The target was a DUF2004 domain-containing protein from Bacteroidota. Its binding site was a largely helical surface, mixing acidic, polar and hydrophobic side chains and bordered by loops and a short stretch of strand.

Target sequence: MEKPDFKEIDIQKLKDYYNWKLNYGERIMKLDINFEIESTNQSELNQILEFINKIPEFDIQNQSYLESDFEQDASEVSDYLNFYLDELDESELAGIINLKNRKNSRNSLLMEKLNLIRVGIYPQHSYFGTFDYSIDINGEPCNQLLVVNINKDGTLYDITWES

The binder was a nanobody, which began as: QLQLVESGGGLVQPGGSLRLSCEASGFAVSSHGMGWYRQAPGKQRELVAFILRRGKTFYADSVKGRFTISRDNAKNTVYLQMNSLRPEDTAIYYCAALVVTGVRAKTYWGKGTPVTVSS

The predicted pose of the binder on its target:
Amino acid sequence: MEKPDFKEIDIQKLKDYYNWKLNYGERIMKLDINFEIESTNQSELNQILEFINKIPEFDIQNQSYLESDFEQDASEVSDYLNFYLDELDESELAGIINLKNRKNSRNSLLMEKLNLIRVGIYPQHSYFGTFDYSIDINGEPCNQLLVVNINKDGTLYDITWES
Amino acid sequence: QLQLVESGGGLVQPGGSLRLSCEASGFAVSSHGMGWYRQAPGKQRELVAFILRRGKTFYADSVKGRFTISRDNAKNTVYLQMNSLRPEDTAIYYCAALVVTGVRAKTYWGKGTPVTVSS
């Protein structure tokens, strides 16, 4: 994962918002840091840097969280995926998944197409990191987001669907 | 009642191999994301290898091509095959299960098995 230029953050002249576009595998990922209170210290910045360095690890763990949610009766992931199955016609869906695959459900095939498009860091919130996942429609990320919110240590806070 | 018990650690020379085992009780290893983490003295715990419920595997860059995670559902066990070991692989190795219940998730950890790579 490409690293942001963290020297842009000046404790004496703290902005409420910092953002980067970073290479993440074969994609561009957005990274932002959000300070509700325009004040911080070196210890908090070190925690943010440590979190950023673990984004690839957290992304892997988040895929496990999404997988576990998918298996539940009341599933945000299932609701999100079913939205696509209901809204896309066969031609559009064929551009995303292999419709001739009889081994796996269409929901399962769609879940494999989730891409991490943004990470938001909120060091003064009840959750620390927000991971936005989306499926590409015609080569572009959809505005429907499957969002994994995690604590500083990578444990799950919640999973939400946002539009 | 959820337990993870690691075994197979020990002292090994550089270039050697070890196979770590993690036997689970109280849940099926096939039902959750499972991983191996390690912590060297004075460093933070880091992910080494992970296997998703559906079987997809991930590795830290430092171990790719040398380490292999696998599971045996009949024995309810997850393995880490470590080949071409280096002194920098010296750490306590922990098995972990990412268990999700409803909207809550908890990571269960084993007690760890030490691995020392030294001539």

Nothing here rests on binding measurements; every structure and outcome was predicted. Numbering runs sequentially along each chain and follows no antibody scheme.

In the starting model, the binder's CDR2 lay along the target from Ile60 to Glu71, while CDR3 covered target Tyr65 and reached Leu156. Each mutant was built from and compared with the baseline, meaning the best design so far.

## Mutant 1: positions 54 and 58

Glutamate in place of Arg54 and asparagine in place of Phe58, both in CDR2, were predicted to bind far worse. Arg54 had formed salt bridges with target Glu67 and Glu112, and Phe58 had rested on target Ile60. The mutant could not be placed reliably on the target. Charge repulsion and lost hydrophobic contact were both plausible causes, but could not be separated.

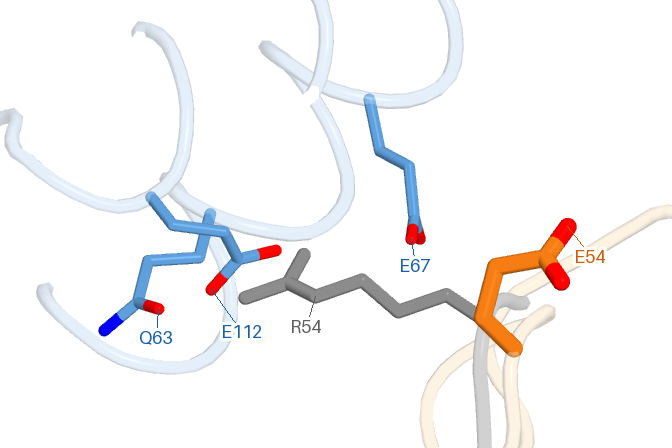
Glutamate (orange) in place of Arg54 (gray), with the mutant laid onto the earlier pose beside target Gln63, Glu67 and Glu112 (blue). Only one of the repeated predictions is pictured each time, with dashes for its possible hydrogen bonds; only those that persist from model to model count as bonds in the text.

## Mutant 2: positions 33 and 102

Tyrosine in place of Gly33 in CDR1 was assessed with proline in place of Gly102 in CDR3. The computed verdict was a large loss. Gly33 had only grazed target Ser64, while the backbone of Gly102 had hydrogen-bonded to target Gln72. No dependable pose emerged. The tyrosine may have crowded the helix, or the proline may have forbidden a loop shape that glycine allowed.

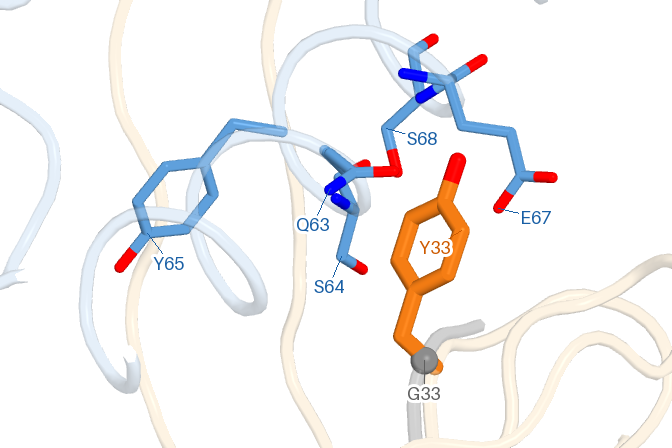
Tyrosine in place of Gly33, overlaid on the earlier pose, with target Gln63, Ser64, Tyr65, Glu67 and Ser68.

## Mutant 3: position 98

The mutant with valine in place of Leu98 was set against the baseline, and its predicted binding was far inferior. This CDR3 leucine had packed against target Gln61 and Tyr65. Valine is a carbon shorter and perhaps could not reach them, though the modelled complex was too uncertain to show it.

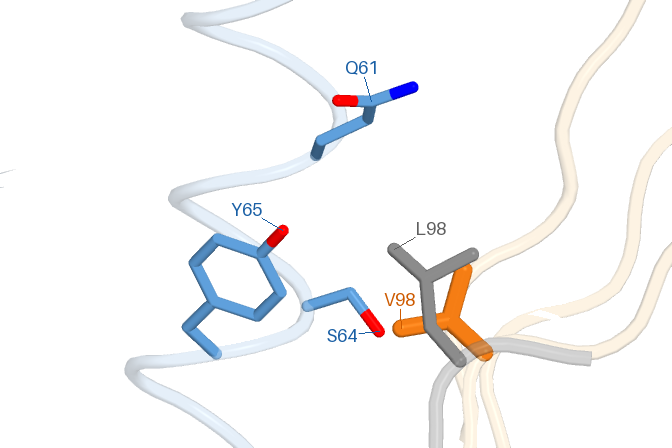
Valine in place of Leu98, near target Gln61, Ser64 and Tyr65.

## Mutant 4: positions 53 and 100

Lysine in place of Arg53 in CDR2, with isoleucine in place of Val100 in CDR3, was predicted to bind better. Lysine kept the backbone hydrogen bond to target Glu67 and the salt bridge to target Glu71, though it stopped packing against the latter. Isoleucine retained valine's contacts with target Tyr65 and Ser68 and also reached Ser64. Fuller packing may have helped, but neither change was tested alone. Both were carried forward.

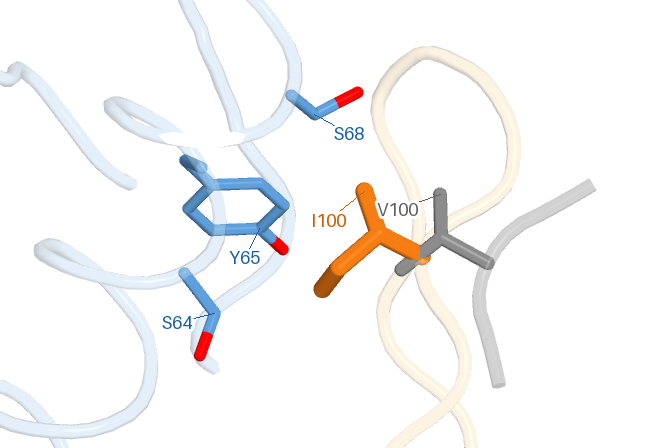
Isoleucine in place of Val100, with the old binder laid onto the new pose beside target Ser64, Tyr65 and Ser68.

## Mutant 5: position 103

For lysine in place of Val103 in CDR3, the computed verdict was a large gain. Both residues lay against target Leu156 and used their backbone to hydrogen-bond to target Tyr65 and the Leu156 backbone. Lysine added a hydrogen bond to the backbone of target Tyr157, and binder Arg54 gained contact with target Phe70. A polar side chain may have suited these backbone groups better than a branched hydrocarbon. This mutant became the baseline.

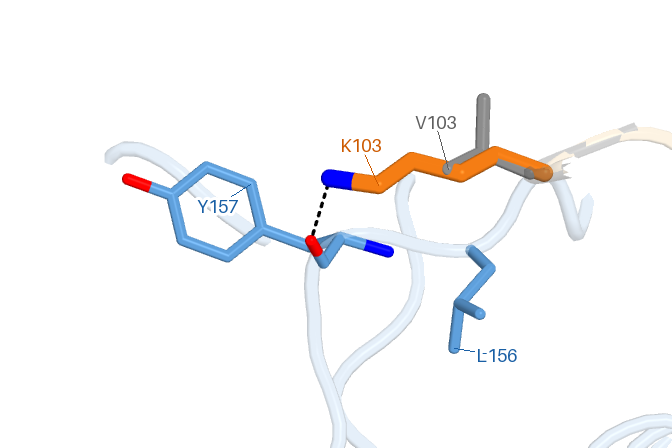
Lysine in place of Val103, beside target Leu156 and Tyr157.

## Mutant 6: position 54

Compared with that baseline, histidine in place of Arg54 gave far inferior predicted binding. Arginine had by now lain across target Glu67, Phe70 and Met111. Histidine hydrogen-bonded to Glu67 and Glu112 but left the two hydrophobic residues. Although binder Leu47 and Leu52 gained packing, binder Lys56 lost its hydrogen bonds to target Gln63 and Leu114, and Lys103 lost its bond to target Tyr65. The new contacts apparently did not repay those losses.

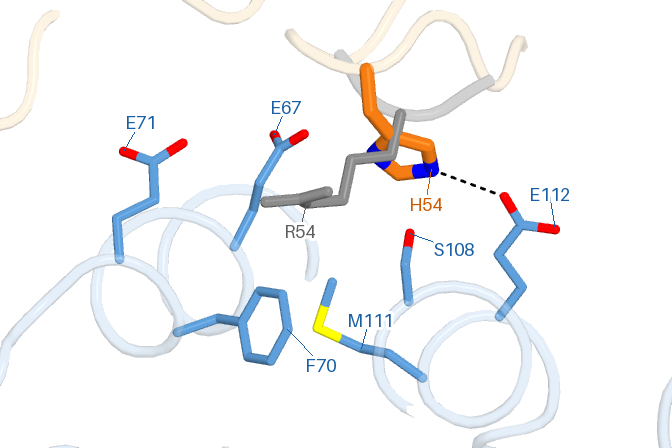
Histidine in place of Arg54, among target Glu67, Phe70, Met111 and Glu112.

## Mutant 7: position 103

Isoleucine in place of Lys103 was predicted to bind worse. The residue's backbone bonds and its packing against target Leu156 survived, and binder Ala105 gained a backbone hydrogen bond to target Tyr65. The bond to target Tyr157 disappeared, however. Like the original valine, isoleucine offered a branched, nonpolar side chain where a polar one seemed preferred.

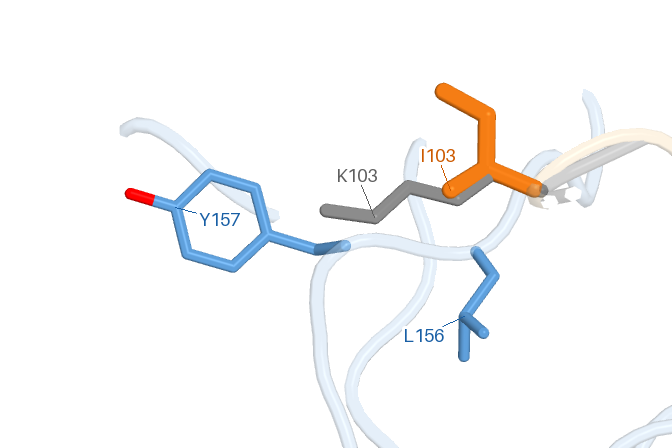
Isoleucine in place of Lys103, beside target Leu156 and Tyr157.

## Mutant 8: positions 53 and 58

Arginine in place of Lys53 was assessed with histidine in place of Phe58. The computed verdict was a large loss. Arginine made the same bonds as lysine to target Glu67 and Glu71. Histidine still touched target Ile60 but traded packing against target Gln63 for a hydrogen bond. Meanwhile, binder Lys56 lost its bond to Gln63, and binder Leu52 gained contact there. This rearrangement cast suspicion on histidine without isolating it as the cause.

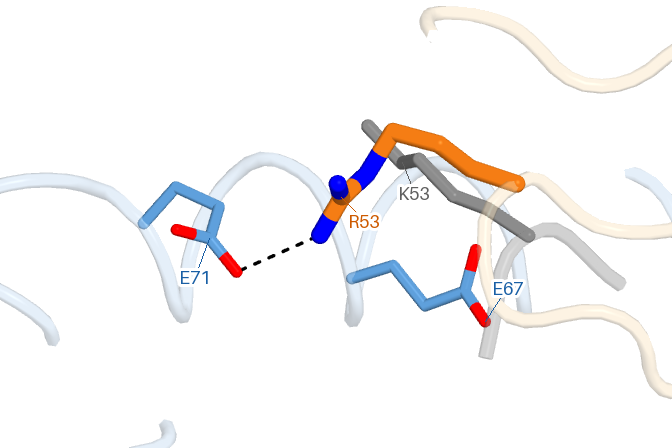
Arginine in place of Lys53, with target Glu67 and Glu71.

## Mutant 9: position 103

When tyrosine in place of Lys103 was set against the baseline, its modelled binding was far inferior. Tyrosine held on to target Leu156 but lost the hydrogen bonds to target Tyr65 and Tyr157. Binder Ala105 picked up a backbone bond to Tyr65, while binder Lys53 lost its own to target Glu67. The large ring may have disturbed how the loops sat.

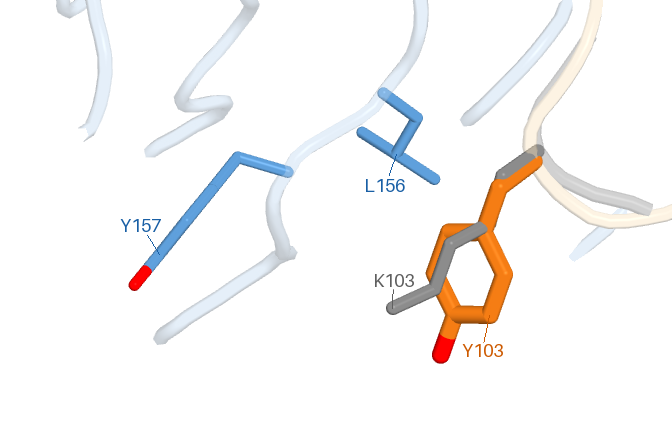
Tyrosine in place of Lys103, beside target Leu156 and Tyr157.

## Mutant 10: position 54

Leucine in place of Arg54 was predicted to bind better. It preserved the backbone hydrogen bond to target Glu67 and the packing against Glu67, Phe70 and Met111, while neighbouring Lys53 settled against target Glu71. Arginine had probably been serving mainly as packing surface, which leucine could supply without bringing a charge up to hydrophobic residues. Leu54 joined the baseline.

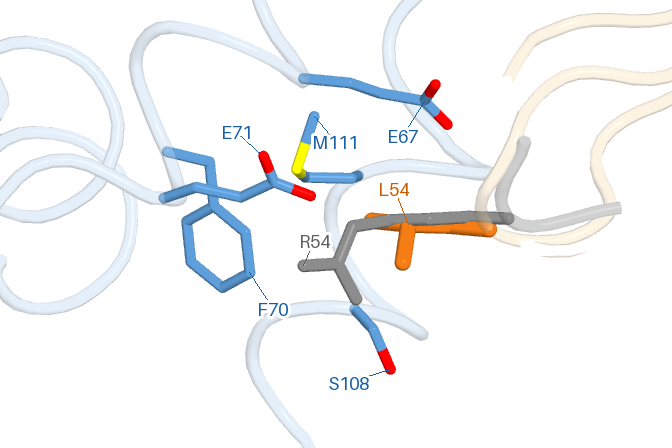
Leucine in place of Arg54, among target Glu67, Phe70, Glu71 and Met111.

## Mutant 11: position 103

For histidine in place of Lys103, the computed verdict was neutral. Histidine gave up the hydrogen bond to the backbone of target Tyr157, made another to the backbone of target Leu156, and kept the remaining contacts. One polar side chain seemed able to stand in for another. The baseline kept lysine.

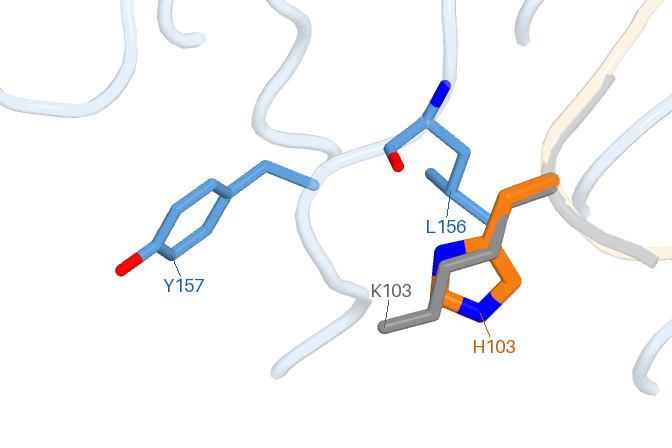
Histidine in place of Lys103, beside target Leu156 and Tyr157.

## Mutant 12: position 54

The mutant with valine in place of Leu54 was indistinguishable from the baseline in predicted binding. Valine kept the contacts with target Glu67 but touched Glu112 instead of Phe70 and Met111, and binder Lys53 shifted its packing from target Glu71 to Glu67. Reaching Phe70 and Met111 thus appeared optional for a small hydrophobic residue. Leucine stayed.

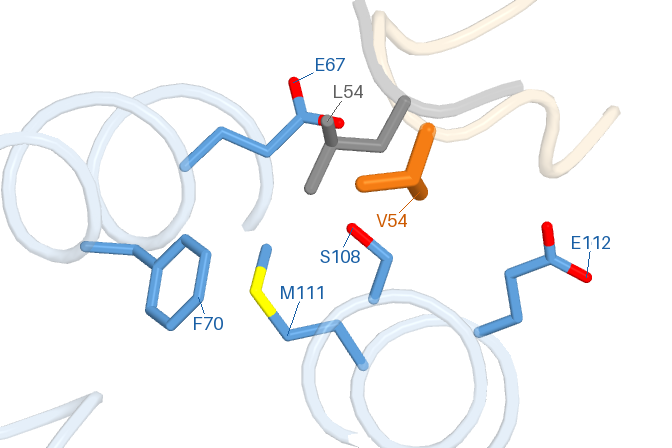
Valine in place of Leu54, among target Glu67, Phe70, Met111 and Glu112.

## Mutant 13: position 54

Lysine in place of Leu54 was predicted to bind far worse. It held target Glu67 but lost Phe70 and Met111, and the binder shifted. Binder Leu47 and Gly102 gained contacts, but Lys53 stopped packing against target Glu71, and Lys56 lost hydrogen bonds to target Gln63 and Glu112. Despite the nearby glutamates, a charged tip seemed a poor substitute for hydrophobic surface.

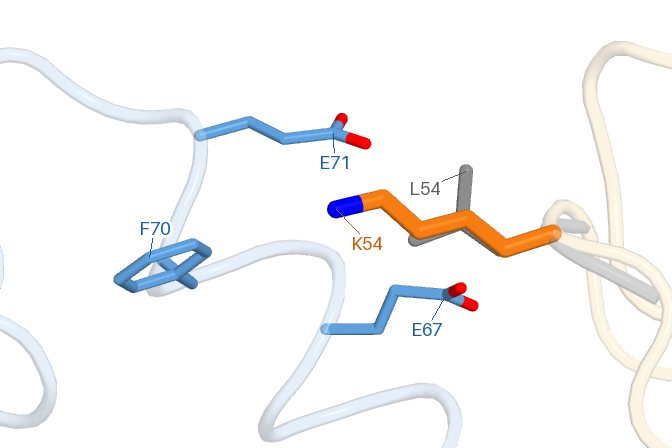
Lysine in place of Leu54, with the old binder laid onto the new pose beside target Glu67, Phe70 and Glu71.

## Mutant 14: position 103

Serine in place of Lys103 drew a neutral verdict in the predictions. It kept the backbone bonds and the packing against target Leu156 but lost the bond to target Tyr157, and binder Leu54 slipped off target Met111. The Tyr157 bond was therefore dispensable here, suggesting that lysine's advantage over valine owed more to polarity than to that particular contact. Lysine was retained.

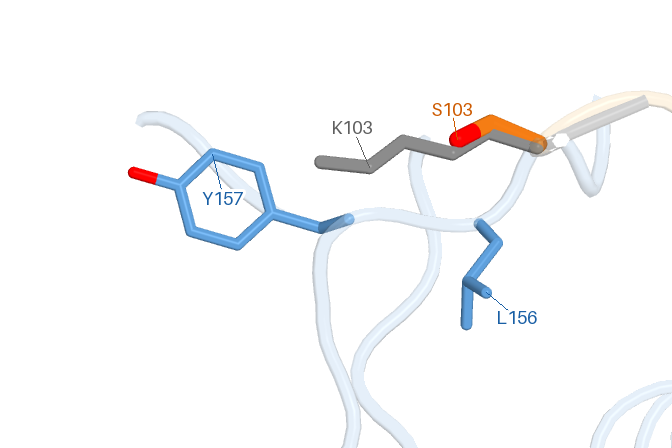
Serine in place of Lys103, beside target Leu156 and Tyr157.

## Mutant 15: position 54

Set against the baseline, phenylalanine in place of Leu54 showed about the same modelled binding. The ring reproduced leucine's contacts with target Glu67, Phe70 and Met111 and added Glu71. The position appeared to accept hydrophobic side chains of quite different sizes without rewarding extra bulk. Leucine again stayed.

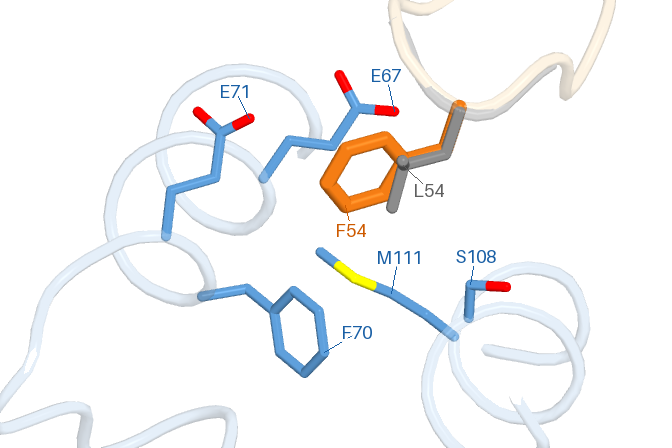
Phenylalanine in place of Leu54, among target Glu67, Phe70, Glu71 and Met111.

## Mutant 16: position 100

Tryptophan in place of Ile100 was predicted to bind far worse. It still covered target Ser64, Tyr65 and Ser68, and even hydrogen-bonded to Ser64. However, binder Lys103 lost its backbone bonds to target Tyr65 and Leu156, and Lys53 its packing against target Glu71. The bulky ring probably displaced the adjoining part of CDR3.

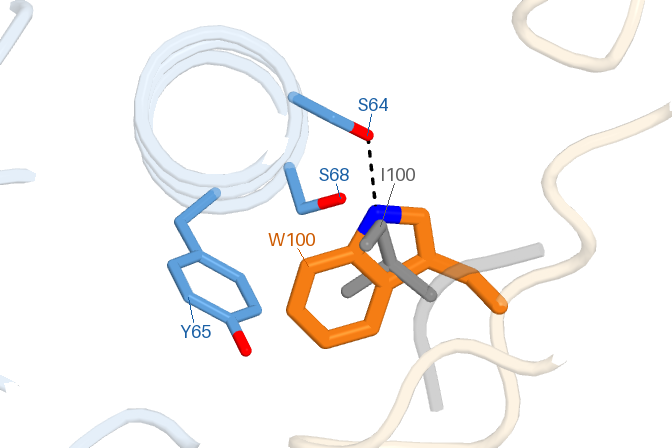
Tryptophan in place of Ile100, with target Ser64, Tyr65 and Ser68.

## Mutant 17: position 100

For tyrosine in place of Ile100, the computed verdict was a large loss. Tyrosine touched target Tyr65 and Ser68 but no longer Ser64. Binder Lys103 lost its bond to Tyr65 and its packing against target Leu156, and binder Lys56 lost its bond to the backbone of target Glu112. Again, an aromatic ring here seemed to fit only at the expense of other contacts.

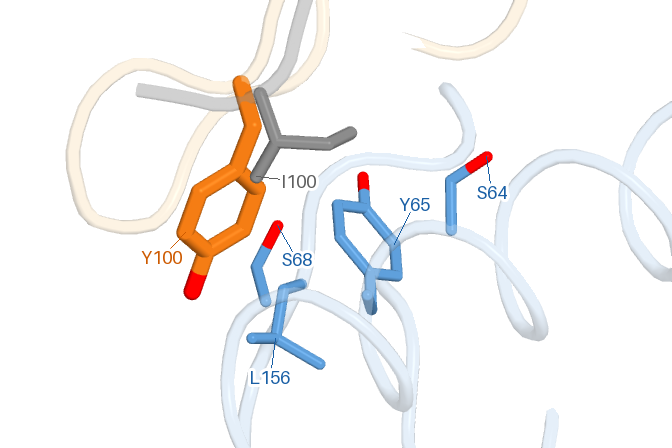
Tyrosine in place of Ile100, with target Ser64, Tyr65, Ser68 and Leu156.

## What the predictions favored

The best design overall was mutant 10, which differed from the start by Lys53, Leu54, Ile100 and Lys103. Its interface was modelled with confidence, and its predicted binding was far better than the start's.

Final sequence: QLQLVESGGGLVQPGGSLRLSCEASGFAVSSHGMGWYRQAPGKQRELVAFILKLGKTFYADSVKGRFTISRDNAKNTVYLQMNSLRPEDTAIYYCAALVITGKRAKTYWGKGTPVTVSS

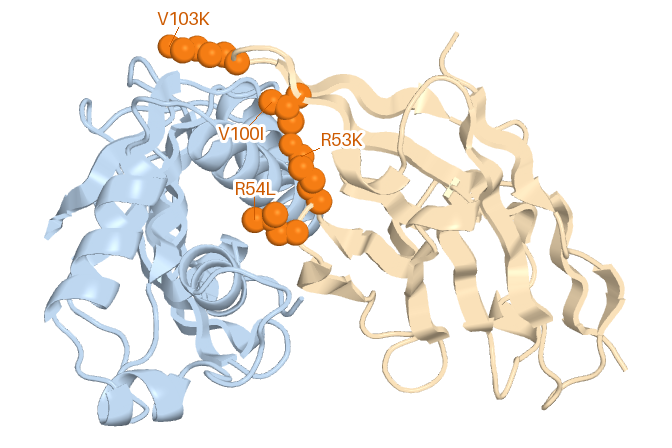
The whole final complex, with the target pale blue, the binder pale orange and the side chains that differ from the start as orange spheres.

CDR2 and CDR3 carried most of the interface. In CDR2, the predictions favored a hydrophobic residue at 54, near target Phe70 and Met111. Leucine, valine and phenylalanine served about equally, whereas arginine did less well and lysine and histidine were costly. The best model also had Lys53 paired with target Glu71, Lys56 hydrogen-bonded to target Gln63 and nearby backbone, and Leu47, Phe50 and Phe58 gathered on target Ile60, although none of these was varied alone.

In CDR3, the predictions favored medium-sized aliphatic side chains against the helix: leucine rather than valine at 98, and isoleucine rather than a large aromatic at 100. Position 103, whose backbone paired with target Leu156, did best with polar lysine, histidine or serine, and poorly with valine, isoleucine or bulky tyrosine. The paired changes that removed Phe58, or both Gly33 and Gly102, were also disfavored. Above all, the predictions argued against buying a local hydrogen bond at the cost of the surrounding contacts made by binder Lys56 and the backbone at 103.